How does a protein grip a surface that is part grease and part charge? Hydrophobic side chains gain from being covered, but the charged groups beside them pay for any water they lose unless a partner takes its place. That is the problem posed by our target, a bacterial cupin type-2 domain-containing protein, and our binder is a nanobody. All the structures and binding effects here are computed, and none has been tested by experiment.

Here is the target: MIADDFLKLDEADEAARLQASDNLFHVLFKRDDFSMELFAPRGTDTQTPHTQDEVYVISSGQSQFLRGDQVVSVRAGDALFVPAGMVHRFFDFSDDFRTWVIFFGPEGGCK

And here is the starting nanobody: EVQLVESGGGVVQPGGSLRLSCVASRITLSDNIMAWYRQTPGNQRDWLATITGEGLASYADSVKGRFTVSRDNAKNTVYLQMNSLRPEDTALYYCRDLDGDYWGQGTLVTVSS

Numbering runs sequentially along each chain, with no antibody scheme. The site offers Leu66, Val71, Arg89 and Phe91 on strands, and Thr44, Asp69, Val87 and Asp92 in loops. The nanobody meets it with its three CDR loops and the framework residues Tyr37 and Trp47. Every substitution is in the nanobody, and each mutant is built on the running best and compared with it.

We begin in CDR2 with serine 58 to aspartate, and the modelled interaction gets much weaker. Ser58 hydrogen-bonds to the backbone of the target's Asp69 and Gln70 and lies against Val71, while the mutant has no reliable placement. A carboxylate cannot donate a hydrogen bond, and it is probably unwelcome so near Asp69.

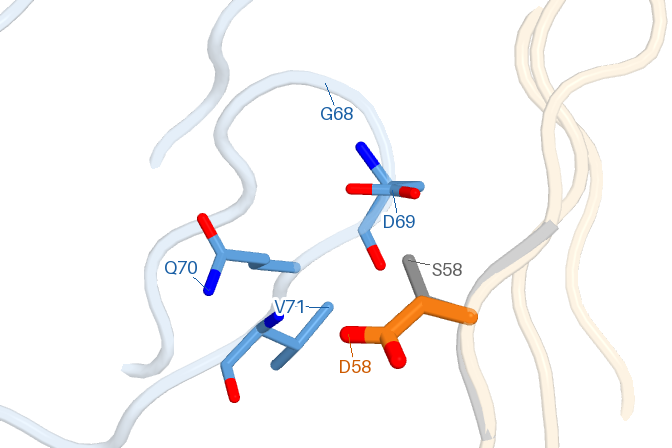
Serine 58 to aspartate, overlaid on the earlier pose by target Asp69, Gln70 and Val71, with the old side chain gray, the new one orange and target residues blue. In every panel, a dashed line is a polar contact in that particular model; the text goes by what most predictions agree on, which may be fewer bonds.

Next come leucine 56 to histidine in CDR2 and aspartate 99 to tyrosine in CDR3. The modelled interaction weakens sharply, leaving no credible pose. Leu56 rests on the target's Gly68 and Asp69, and Asp99 forms a salt bridge with its Arg89. Losing that charge pair is a plausible cause, but we cannot separate the two substitutions.

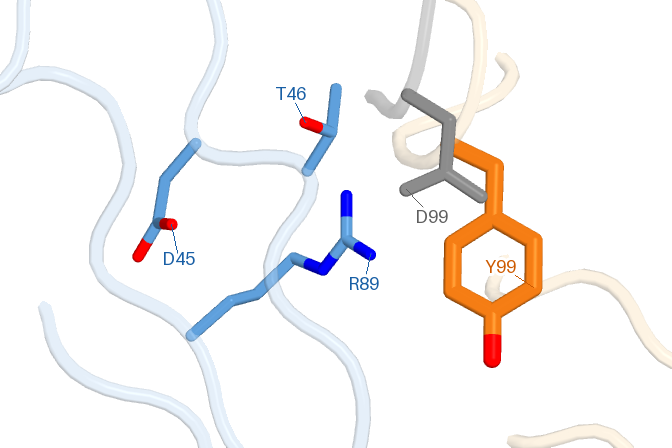
Aspartate 99 to tyrosine, with target Asp45, Thr46 and Arg89.

With alanine 57 to lysine, in CDR2, the modelled interaction is essentially unchanged. You might expect a lysine to pair with the target's Asp69, but like the alanine it only grazes that residue.

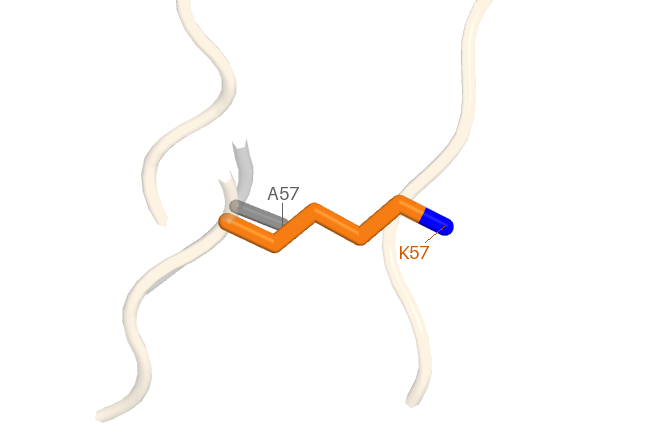
Alanine 57 to lysine, with no target residue close enough to draw.

Now take leucine 56 to tyrosine together with serine 58 to alanine. The modelled interaction gets stronger, and this becomes the running best. Tyr56 lies against the target's Gly68 and Asp69, as the leucine did, with a broader, flatter face. Ala58 gives up the hydrogen bonding but still touches the target's Gln70 and Val71. This mutant alone cannot tell us which substitution helps.

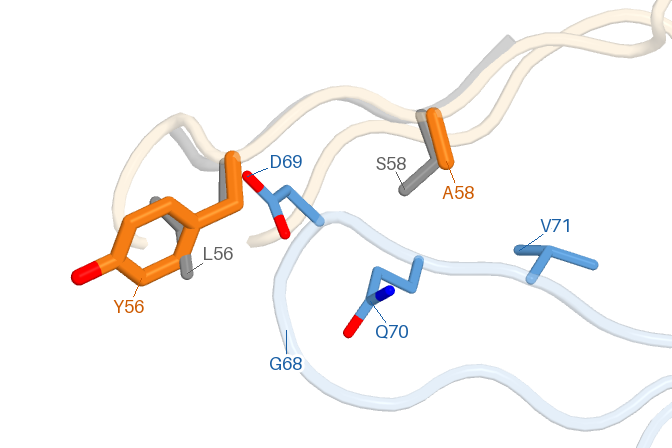
Leucine 56 to tyrosine and serine 58 to alanine, with target Gly68, Asp69, Gln70 and Val71.

In CDR3, leucine 98 to threonine makes the modelled interaction far weaker. Leu98 leans on the target's Phe91, and with threonine no dependable pose emerges. A shorter, partly polar side chain presumably covers that aromatic ring poorly.

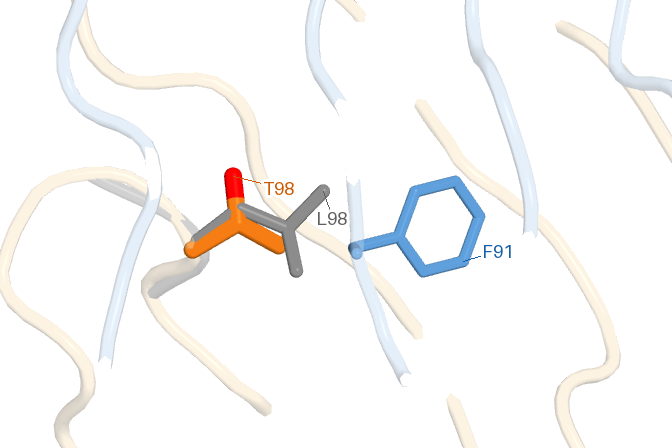
Threonine replacing leucine 98, overlaid on the earlier pose beside target Phe91.

Back in CDR2, we try threonine 50 to aspartate, and the modelled interaction is much weaker. Thr50 sits against the target's Leu66, whereas the mutant cannot be placed with confidence. The likely cost is stripping water from a charge in hydrophobic surroundings.

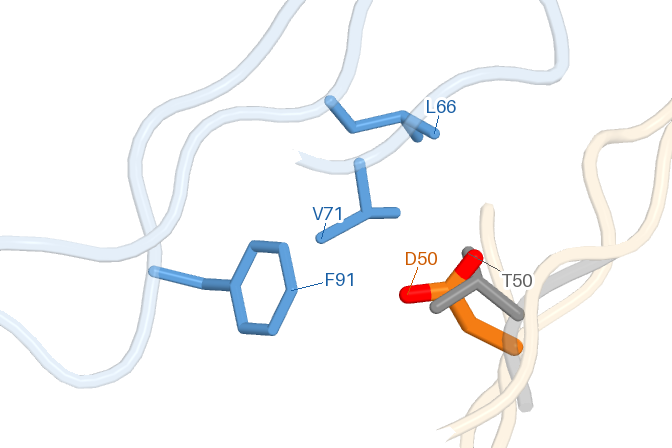
Threonine 50 to aspartate, with target Leu66, Val71 and Phe91.

Glutamate 54 to glutamine, also in CDR2, leaves the modelled interaction about where it was. Both side chains just brush the target's Val87, so the charge seems to matter little here.

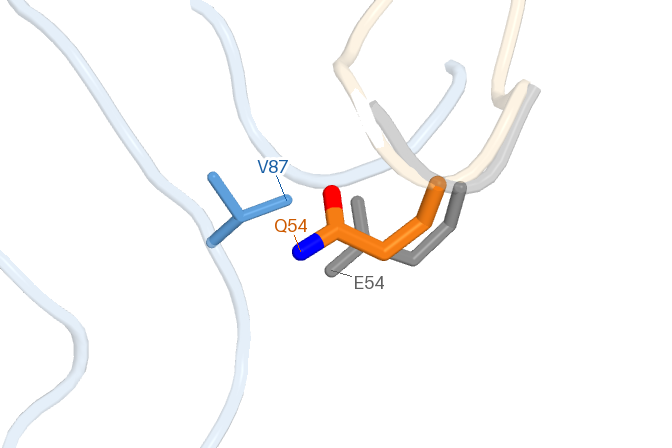
Glutamate 54 to glutamine, with target Val87.

What about alanine 58 to serine, keeping Tyr56? The modelled interaction gets weaker. Serine regains its hydrogen bonding to the backbone of the target's Asp69 and Gln70, and keeps touching Val71, but loses alanine's packing against Gln70. This isolates a benefit of alanine, and it suggests that the hydrogen bonding does not repay the cost of burying a hydroxyl.

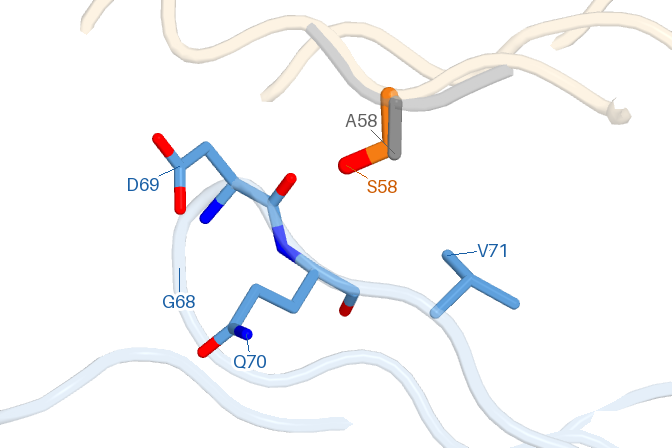
Alanine 58 to serine, with target Gly68, Asp69, Gln70 and Val71.

Glycine 100 to aspartate, in CDR3, makes no real difference to the modelled interaction. Neither residue keeps a steady contact with the target, so the new charge can probably stay in water.

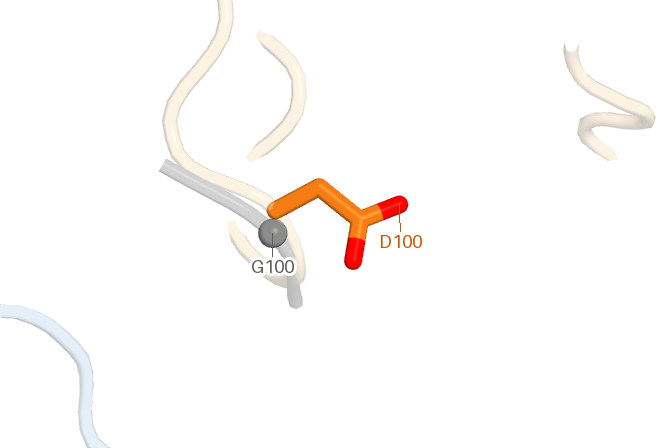
Glycine 100 to aspartate, with no target residue within drawing range.

The next mutant combines leucine 98 to aspartate with aspartate 99 to leucine, and the modelled interaction becomes far weaker, with no trustworthy pose. The loop has the same composition, but a charge now replaces the partner of the target's Phe91, and a hydrocarbon replaces the partner of its Arg89. Either mismatch could be enough.

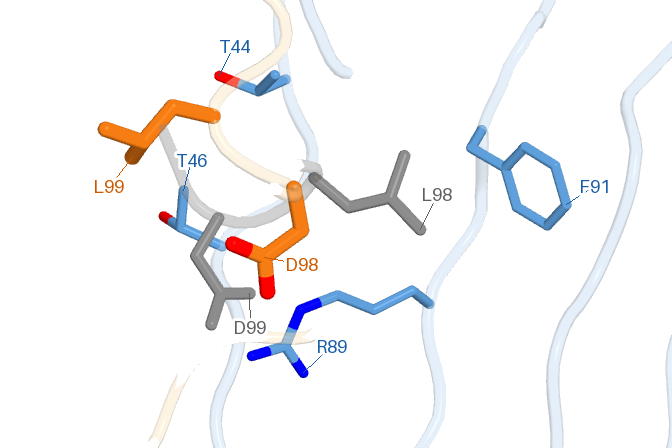
Leucine 98 to aspartate and aspartate 99 to leucine, overlaid on the earlier pose with target Thr44, Thr46, Arg89 and Phe91.

Pair alanine 58 to methionine with leucine 98 to asparagine, and the modelled interaction gets much weaker. The mutant finds no convincing placement. Methionine may crowd the target's Gln70 and Val71, where alanine fits, and asparagine offers a polar amide to Phe91. We cannot apportion the loss.

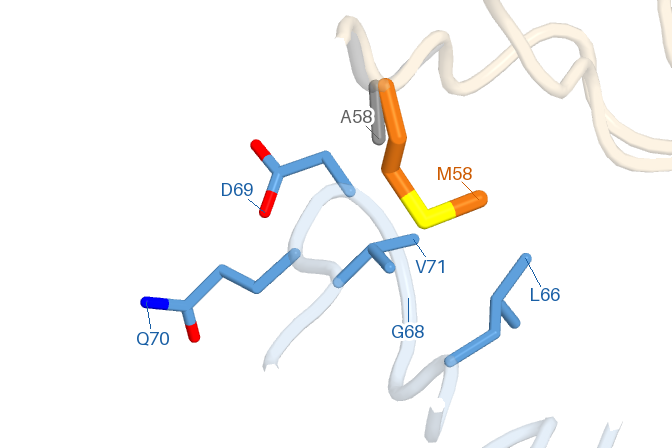
Alanine 58 to methionine, overlaid on the earlier pose near target Leu66, Asp69, Gln70 and Val71.

With leucine 98 to phenylalanine, the modelled interaction strengthens, and we carry this mutant forward. Phe98 keeps the contact with the target's Phe91, now ring against ring, and its backbone gains a hydrogen bond to the target's Thr44. The larger hydrophobic face probably fits this spot better.

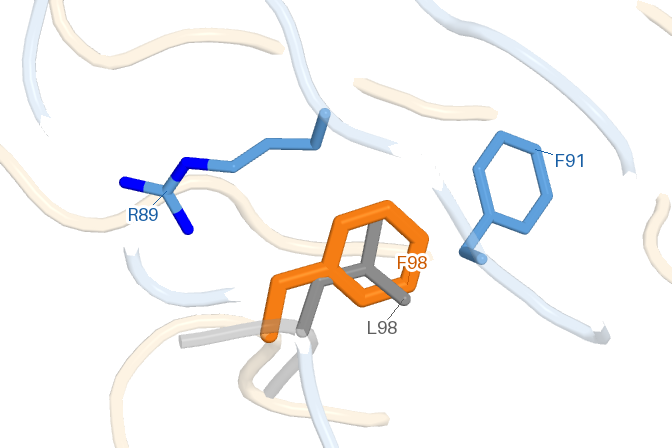
Leucine 98 to phenylalanine, with target Arg89 and Phe91.

Further along CDR3, aspartate 101 to phenylalanine greatly weakens the modelled interaction. Asp101 rests against the target's Thr44, and the mutant has no reliable pose. That modest contact hardly explains so large a loss; perhaps the ring crowds the target's loop or disturbs the shape of CDR3.

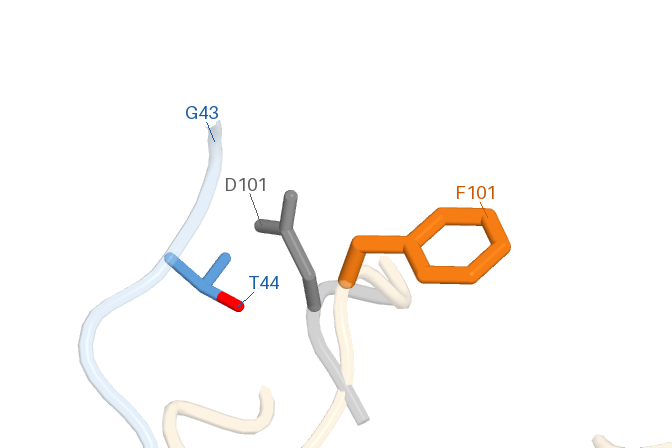
Aspartate 101 to phenylalanine, with target Gly43 and Thr44.

Now we combine alanine 58 to valine with arginine 96 to phenylalanine, in CDR3. The modelled interaction is far weaker, and the placement becomes uncertain. Valine adds branching where alanine meets the target's Gln70 and Val71, while phenylalanine removes Arg96's salt bridge to the target's Asp92. Neither can be blamed individually.

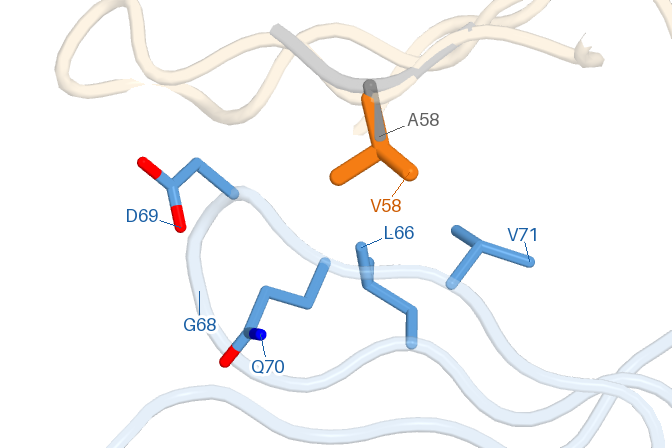
Alanine 58 to valine, overlaid on the earlier pose near target Leu66, Asp69, Gln70 and Val71.

For tyrosine 56 to phenylalanine, the modelled interaction holds steady. Either ring lies against the target's Asp69, so the hydroxyl appears dispensable. Elsewhere, the nanobody's Asp101 gains a hydrogen bond to the target's Thr44 as the backbone of Phe98 loses its own. We keep the tyrosine.

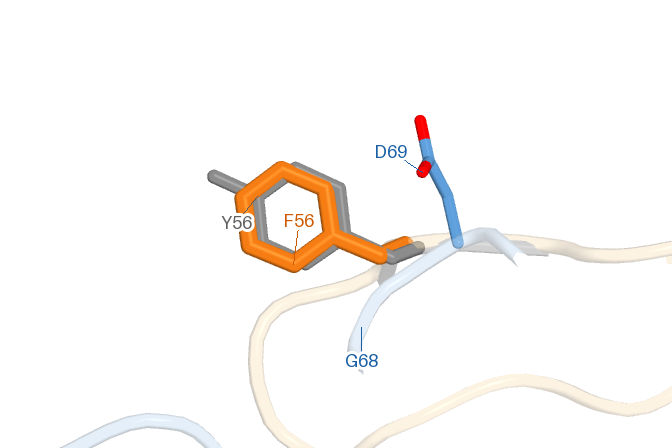
Tyrosine 56 to phenylalanine, with target Gly68 and Asp69.

Isoleucine 33 to valine, in CDR1, comes with tyrosine 56 to glycine, and the modelled interaction gets weaker. Ile33 reaches the target's Leu66, Val87 and Arg89, but valine reaches only Leu66. Gly56 merely skims the target's Gly68 and Asp69. Both substitutions give up contact surface, and either may contribute.

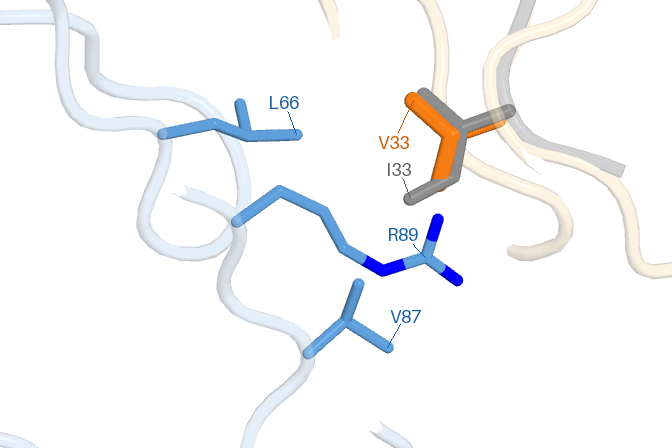
Isoleucine 33 to valine, with target Leu66, Val87 and Arg89.

Phenylalanine 98 to methionine weakens the modelled interaction. Methionine still touches the target's Phe91, but the backbone hydrogen bond to Thr44 is gone. It does better than the polar replacements we have seen here, though its flexible chain probably matches Phe91 less well than a rigid ring.

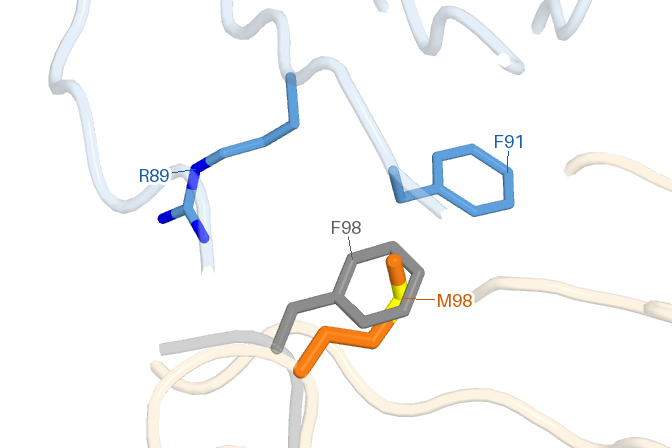
Phenylalanine 98 to methionine, with target Arg89 and Phe91.

Then we have isoleucine 33 to tryptophan. The modelled interaction gets stronger, giving a new running best. Trp33 keeps the contacts with the target's Leu66, Val87 and Arg89 and extends to His88. Other nanobody residues gain contacts too: Glu54 and Tyr56 with Val87, and Ala58 with Leu66. The broad indole seems to fill out this patch and help CDR2 settle against it.

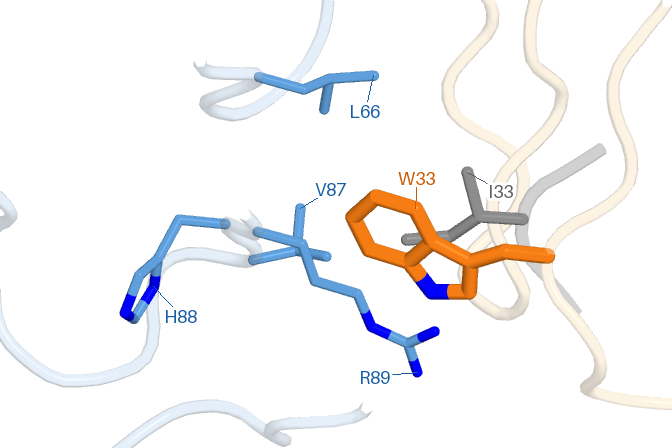
Isoleucine 33 to tryptophan, with target Leu66, Val87, His88 and Arg89.

With arginine 96 to tyrosine and phenylalanine 98 to leucine, the modelled interaction stays about the same, so the running best stands. Tyr96 loses the salt bridge to the target's Asp92 and only grazes Thr44. Leu98 keeps the backbone hydrogen bond to Thr44 but no longer packs against Phe91. The contacts do not explain why these losses are tolerated, but the salt bridge is evidently not essential in this setting.

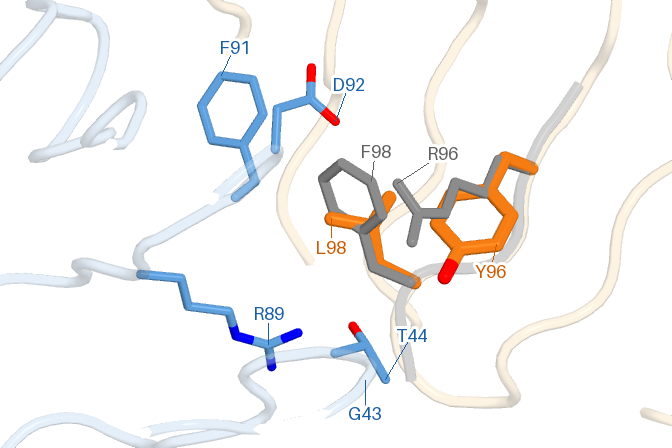
Arginine 96 to tyrosine and phenylalanine 98 to leucine, with target Thr44, Arg89, Phe91 and Asp92.

So the best design overall carries Trp33, Tyr56, Ala58 and Phe98. Its modelled interaction is far stronger than that of the starting nanobody, although the predicted interface is only moderately certain.

Here is its sequence: EVQLVESGGGVVQPGGSLRLSCVASRITLSDNWMAWYRQTPGNQRDWLATITGEGYAAYADSVKGRFTVSRDNAKNTVYLQMNSLRPEDTALYYCRDFDGDYWGQGTLVTVSS

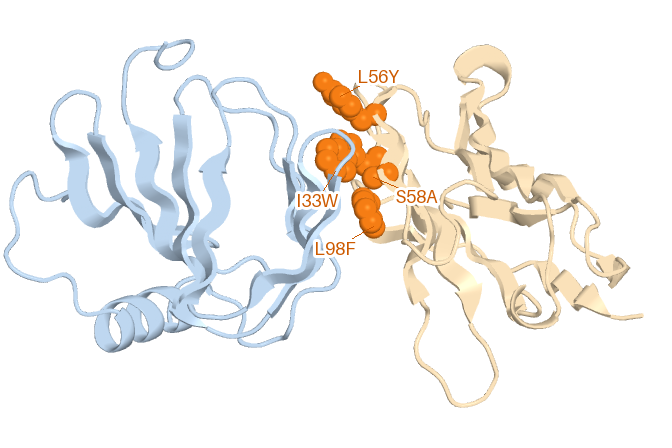
The final complex, with the target pale blue, the nanobody pale orange and the side chains that differ from the start as orange spheres.

What, then, does this target want? The predictions favor hydrophobic cover of the right size. That means tryptophan at nanobody position 33, across the target's Leu66, Val87, His88 and Arg89, and phenylalanine at 98, against its Phe91. Position 56 takes either tyrosine or phenylalanine beside the target's Asp69, while 58 does best with a small, nonpolar alanine. The nanobody's Trp47 and Thr50 complete the cover over Val71, Phe91 and Leu66.

Around that core, the predictions favor keeping the nanobody's Asp99 opposite the target's Arg89, though it is never changed alone, and its Asp101 beside Thr44. Tyr37 and Arg96 both engage the target's Asp92, but the arginine looks negotiable. The changes tried at nanobody positions 54, 57 and 100 make little difference. What the predictions argue against is aspartate at 50 or 58, a small polar side chain at 98, and a bulky ring at 101.